The target is a putative bacterial pterin-4-alpha-carbinolamine dehydratase: MPLLNETEIVEGLKGLSGWEQKGNEIVKAFKLKNFVEAVGFVNKVAILAEKADHHPDILIQYKNVTLTLSTHSAGGLTEKDFGLAKEIDGLS

The starting design is an 88-residue minibinder: MIIKRVKNGNLEVDIEKKDGKYYLRFYFIDDKDPNKKYLLQIIEIGKNEVYIRYSEEGVFSKLSDEELKIFTDFAKEMILKYWDEVNK

Backbone model:
């Protein structure tokens, strides 16, 4: 899977909502109603990730969920990262 | 160590408590290659915090859809249990 260049990353971010590039990663924070809702949201993300065979790093801090996407095997951002990010945006 | 049987193998979780956190390492052991454990994910459970990291791409492809559902339910149960242990 080829790495995206900076122009492609900028264009990819325009198609997403609230994701930010941080180095070789894209990151988005979600605020849920409480911990149970945060775990429920993470479960939905996990299902999408398994179908895509691509997984974010997930941080739950009580009701706040931070998702971080990168393609470690490629050493940066690929179409897999942006594709999954778009699907995650569709969960709302 | 907790073991959960699935159709084509076993799901294992190793539980380590260190520095007030629980580290849960989830493995799949395929019946066809029982000498190898495939690390699926690591869940760290601490005070007001859960951090989930996944193994390398392609490892989950060794699980059927049914096995994946059992895995995700199992992982969810473990998160809720150890969250209560740490944050209660």
């Amino acid at each position: 899977m080829p790495l995206l260049n900076e122009t492609e990353i900028v264009e990819g971010l325009k198609g997403l909502s609230g994701w930010e590039q941080k180095g070789n990663e894209i990151v988005k924070a979600f605020k849920l109603k409480n911990f149970v809702e945060a775990v429920g949201f993470v479960n939905k993300v996990a299902i999408l990730a398994e179908k895509a065979d691509h997984h974010p790093d997930i941080l739950i801090q009580y009701k706040n969920v931070t998702l971080t996407l990168s393609t470690h095997s490629a050493g940066g951002l690929t179409e897999k990262d942006f594709g999954l990010a778009k699907e995650i945006d569709g969960l709302s | 160590m907790i073991i959960k049987r699935v159709k084509n193998g076993n799901l294992e979780v190793d539980i380590e408590k260190k520095d007030g956190k629980y580290y849960l390492r989830f493995y799949f052991i395929d019946d066809k290659d029982p000498n190898k454990k495939y690390l699926l994910q690591i869940i760290e459970i601490g005070k007001n915090e859960v951090y989930i990291r996944y193994s390398e791409e392609g490892v989950f492809s060794k699980l059927s859809d049914e096995e994946l559902k059992i895995f995700t339910d199992f992982a969810k149960e473990m998160i809720l249990k150890y969250w209560d242990e740490v944050n209660k």

The site combines a target strand with a neighboring helix. Binder V50 and I52, in strand 5, form backbone hydrogen bonds with target I60 and I58. Binder helix 1 lies against target F35, V39, E50 and Y62, while a binder loop reaches target D53 and H55. All structures and outcomes here come from computation, with nothing measured in a laboratory. Each replacement is made in the current lead, the best binder so far, and judged against it.

Problem: W83, in binder helix 1, rests against target F35 and Y62. What does W83->E do?

Solution: The design ranks lower, and the starting design remains the current lead. No reliable placement on the target emerges. A charged carboxylate is probably a poor substitute for a broad ring beside two aromatic residues.

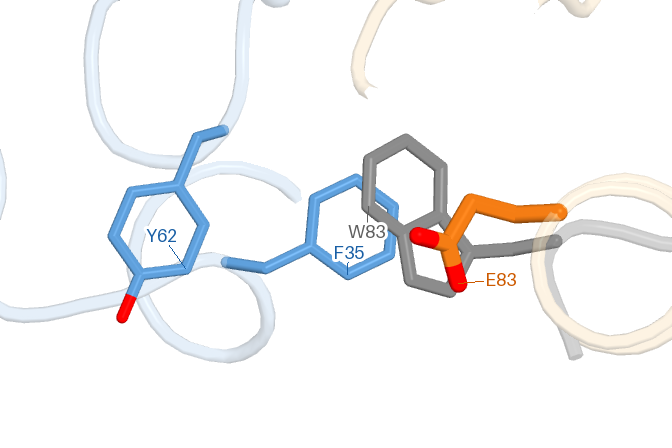
W83->E is shown with the old side chain gray, the new one orange, and target F35 and Y62 blue. Here and below, any dashes link polar atoms that lie close in one sampled model; only those that persist from model to model count as bonds in the text.

Problem: L68, in the same helix, lies against target E50. How does L68->K fare?

Solution: Predicted binding is much stronger, and this design becomes the current lead. K68 still meets target E50, and binder L80 gains contact with target V39. A positive side chain plausibly suits the acidic neighbor better than leucine, although no salt bridge is modelled.

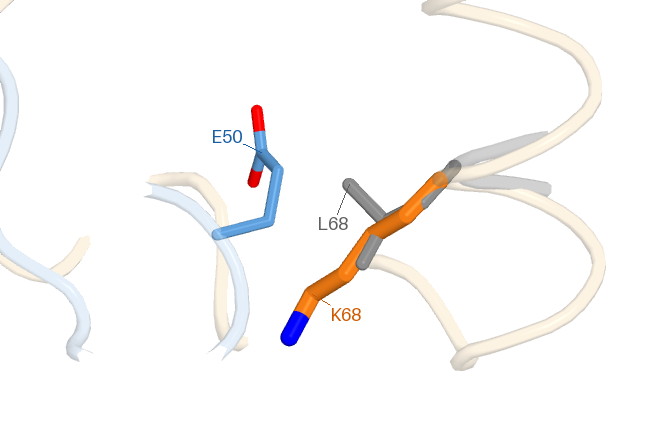
L68->K is shown beside target E50.

Problem: With K68 carried forward, binder W83 still touches target F35 and Y62. What follows from W83->M?

Solution: The calculation strongly disfavors it. Methionine keeps target F35 but loses Y62, while binder Y51 gains contact with target D57. Since both glutamate and nonpolar methionine fall short, the position seems to need tryptophan's large, flat surface.

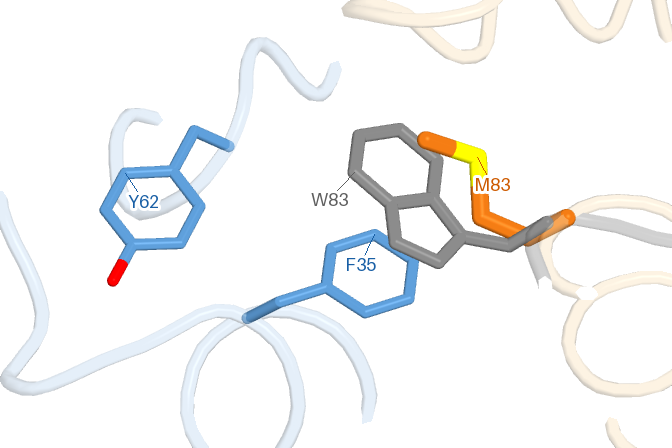
W83->M appears with target F35 and Y62.

Problem: R53, in binder strand 5, only grazes target D57. What is the effect of R53->Y?

Solution: It is expected to hurt. Tyrosine makes similarly marginal contact, so the contacts do not explain the result. Loss of a longer-range attraction between arginine and aspartate is one possibility.

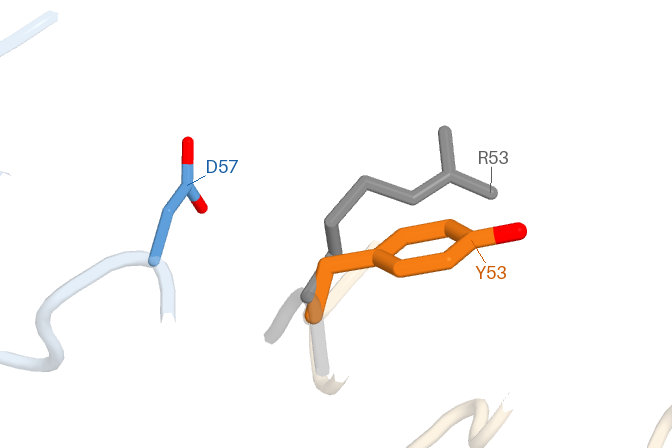
R53->Y is drawn near target D57.

Problem: Binder I52 both packs against target I58 and pairs with its backbone. How does I52->L compare?

Solution: Predicted binding is weaker. Leucine retains both interactions, so no lost contact accounts for this. Isoleucine branches closer to the backbone, which may better suit the strand and the space available.

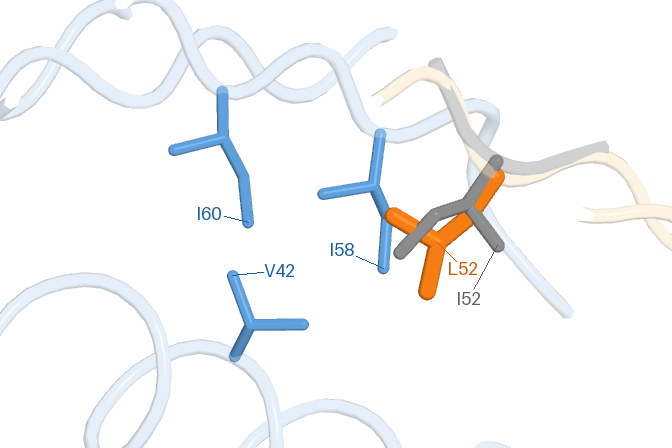
I52->L is shown among target V42, I58 and I60.

Problem: K76, in binder helix 1, leans on target V39. What happens with K76->L?

Solution: This design ranks lower. Leucine still touches target V39, leaving the cause unclear. Lysine may already supply enough nonpolar contact through its carbon chain, with a tip better suited to water or nearby polar groups.

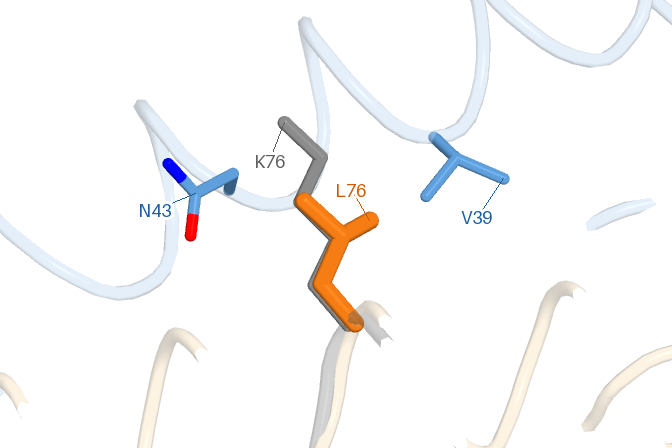
K76->L appears beside target V39 and N43.

Problem: G58, in a binder loop, hydrogen-bonds through its backbone to target D53. What does G58->N bring?

Solution: The replacement is predicted to weaken binding. Asparagine also bonds to target D53, but binder E57 loses its hydrogen bond to target H54. Glycine's flexibility may allow a loop shape that serves both contacts.

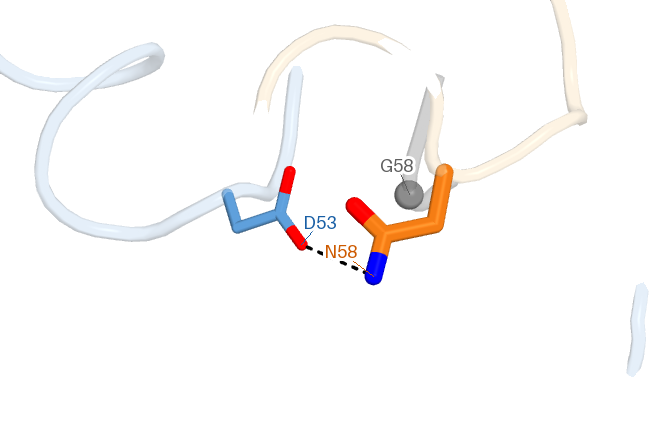
G58->N is shown with target D53.

Problem: Y54, in binder strand 5, sits against target H55. How does Y54->F, which removes the hydroxyl, rank?

Solution: It ranks far lower. Phenylalanine keeps target H55 and adds I58, so packing offers no explanation. The hydroxyl may suit the polar surroundings, though no specific hydrogen bond is identified for it.

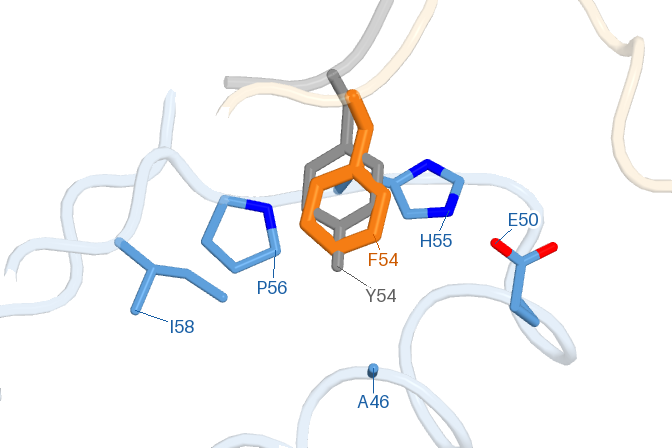
Y54->F is drawn with target A46, E50, H55, P56 and I58.

Problem: Binder I52 meets target I58 through packing and backbone pairing. What comes of I52->F?

Solution: Predicted binding is much weaker. The binder has no dependable pose, so new contacts cannot be assigned. A rigid ring may be too bulky where the two strands meet.

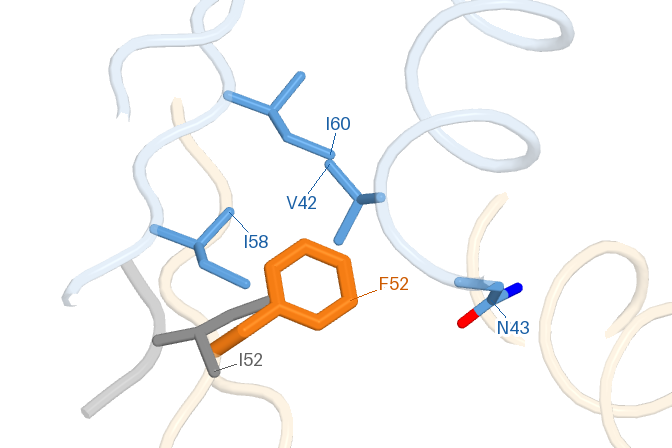
I52->F appears among target V42, N43, I58 and I60.

Problem: At that same binder position against target I58, what does I52->H do?

Solution: It is strongly disfavored by the calculation, and the pose is again uncertain. Histidine brings a polar ring into a nonpolar patch. Taken with leucine and phenylalanine, it suggests that isoleucine's particular shape matters, with rings tolerated least.

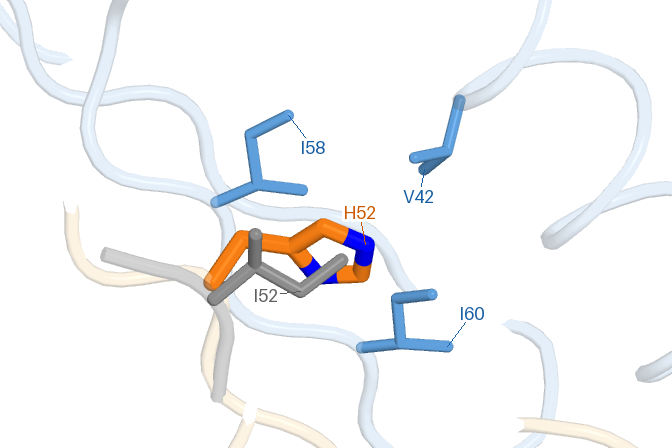
I52->H is shown with target V42, I58 and I60.

Problem: E49, in binder strand 5, lies against target L59. How does E49->H fare?

Solution: The ranking is essentially unchanged, and the current lead keeps E49. Histidine only brushes target L59, I60 and Q61. Glutamate's charge and packing therefore seem to contribute little here.

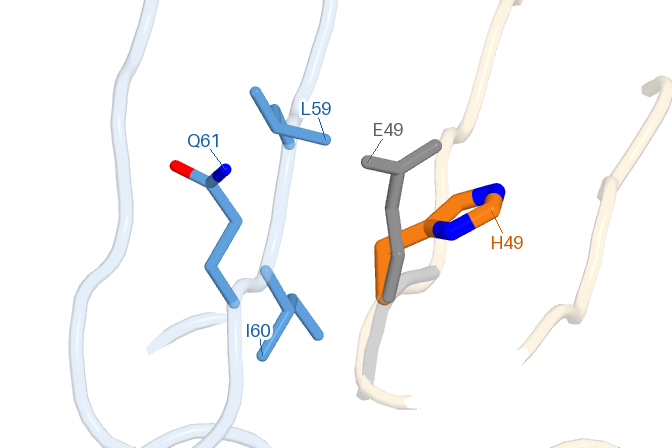
E49->H is drawn alongside target L59, I60 and Q61.

Problem: N48, in a binder loop, shares a backbone hydrogen bond with target Y62. What is the result of N48->E?

Solution: Predicted binding stays about level, so N48 is retained. Glutamate lacks that bond and makes only glancing contact with target I60, Q61 and Y62. This end of the backbone pairing appears dispensable.

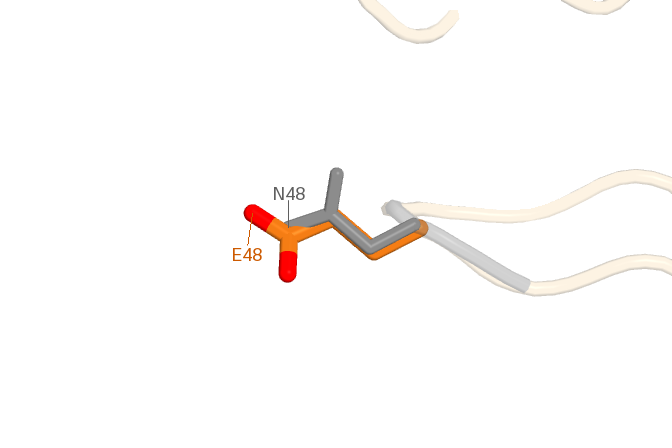
N48->E is shown with no target residue close enough to draw.

Problem: T72, in binder helix 1, contacts target N43. What happens with T72->K?

Solution: It is expected to hurt considerably. Lysine meets target I47 instead, and binder L80 loses contact with target V39. The longer side chain may shift the way the two helices lie together.

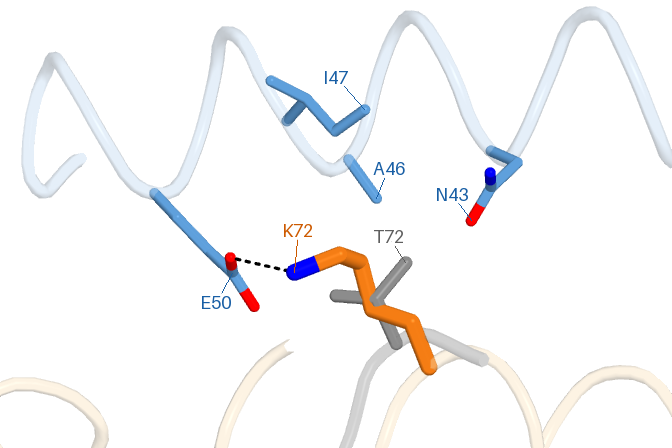
T72->K appears with target N43, A46, I47 and E50.

Problem: L80, in binder helix 1, rests on target F35 and V39. How does L80->V compare?

Solution: The calculation disfavors it. Valine makes no consistent target contact, and the hydrogen bond from binder G58 to target D53 also disappears. Though still nonpolar, valine is probably too short to reach the patch.

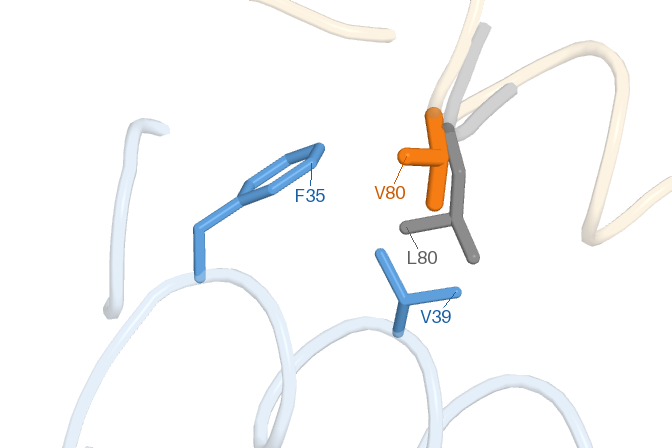
L80->V is shown near target F35 and V39.

Problem: What if binder L80, against target F35 and V39, instead undergoes L80->K?

Solution: The design ranks far lower, with no trustworthy pose. Lysine has the length that valine lacks, but would bring a charge to a hydrophobic surface. Together the two replacements suggest a need for both reach and nonpolar character.

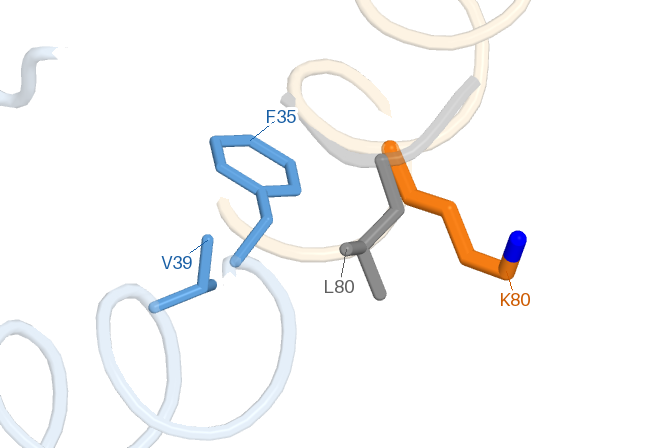
L80->K is laid onto the earlier design's pose, beside target F35 and V39.

Problem: In the current lead, I79 of helix 1 lightly touches target F35 and V39. What does I79->V do?

Solution: It is predicted to weaken binding. Valine grazes only target F35, binder L80 loses its contact with that ring, and binder G58 loses its bond to target D53. Isoleucine's extra carbon may help seat the helix and so support other contacts.

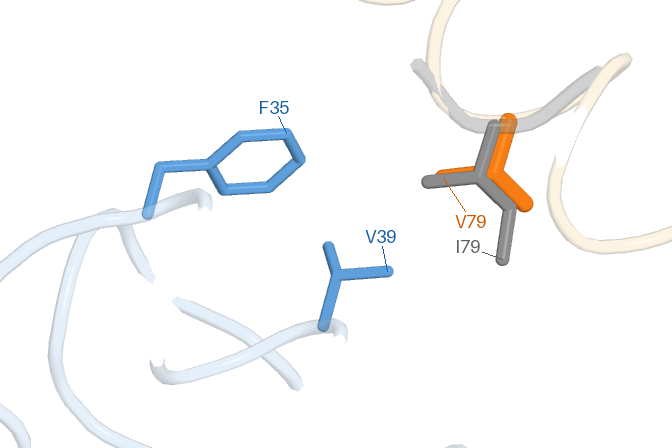
I79->V is drawn with target F35 and V39.

Problem: Binder T72 sits against target N43. What is the effect of T72->H?

Solution: Predicted binding is weaker. Histidine contacts target A46 and E50 in place of N43. As with lysine, a larger side chain seems to fit between the helices less well than compact threonine.

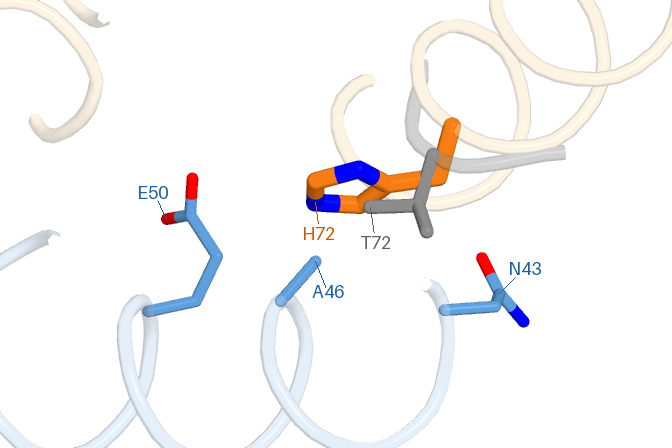
T72->H appears beside target N43, A46 and E50.

Problem: F71, in binder helix 1, makes only faint contact with target E50. How does F71->N fare?

Solution: The design ranks higher and becomes the current lead. Asparagine also just skims target E50, but packing appears elsewhere: binder Y54 with target I58, binder K76 with target N43, and binder I79 with target V39. A smaller, polar residue at this acidic edge may let the binder settle more closely.

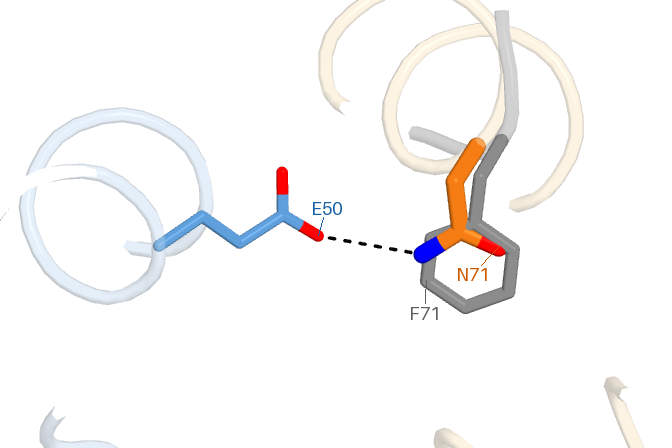
F71->N is shown near target E50.

Problem: The current lead now carries K68 and N71. Its loop residue E56 has no lasting contact with the target. What does E56->P do?

Solution: It makes no clear difference to the ranking, and E56 stays. Proline likewise finds no regular partner on the target. The loop apparently tolerates a more rigid, uncharged residue at this position.

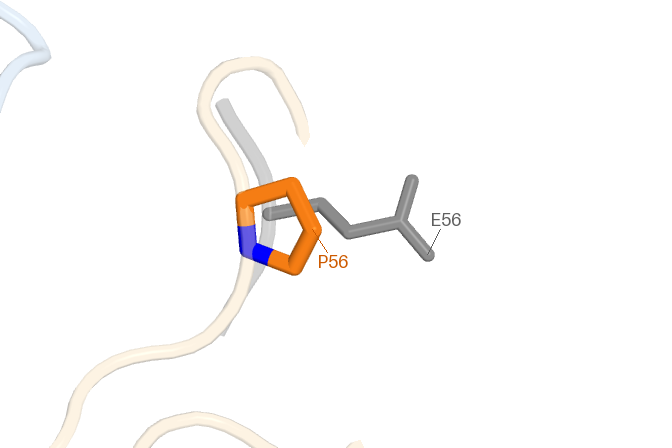
E56->P is shown without target residues, as none is near enough to draw.

The best design overall combines L68->K and F71->N. It ranks far higher than the starting design, and its interface is predicted with confidence.

Its sequence is: MIIKRVKNGNLEVDIEKKDGKYYLRFYFIDDKDPNKKYLLQIIEIGKNEVYIRYSEEGVFSKLSDEEKKINTDFAKEMILKYWDEVNK

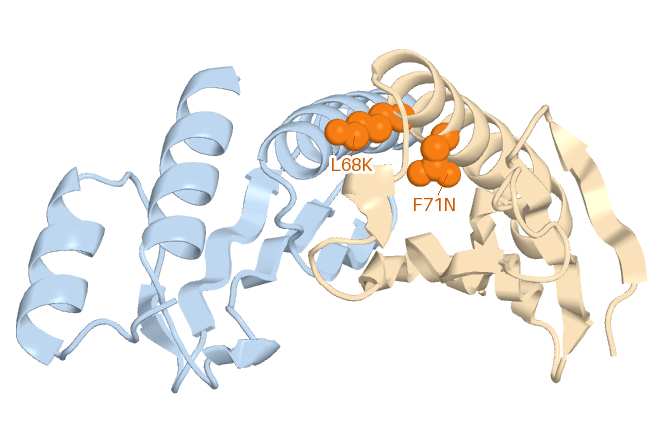
The whole final complex shows the target in pale blue and the binder in pale orange, with the side chains from L68->K and F71->N as orange spheres.

The predictions favor a binder that pairs a strand with target I58 through I60 and lays a helix across the adjoining surface. Binder V50 and I52 supply the backbone pairing, with Y51 packing alongside and hydrogen-bonding to target D57. In that binder strand, position 52 prefers isoleucine to leucine and especially to the rings tried, position 53 prefers arginine to tyrosine, and position 54 strongly prefers tyrosine to phenylalanine. In the following loop, glycine at 58 goes with hydrogen bonds to both target D53 and H54.

The hydrophobic patch of target F35, V39 and Y62 is best served in the calculations by large nonpolar side chains: binder I79, L80 and W83. Elsewhere the binder helix does better with polar residues, namely lysine at 68 and asparagine at 71 near target E50, and compact threonine at 72 and lysine at 76 near target N43.

The predictions argue against shrinking binder positions 79, 80 or 83, placing charge at 80 or 83, or enlarging 58 or 72. Binder positions 48, 49 and 56 tolerate the replacements tried, with no expected gain in binding.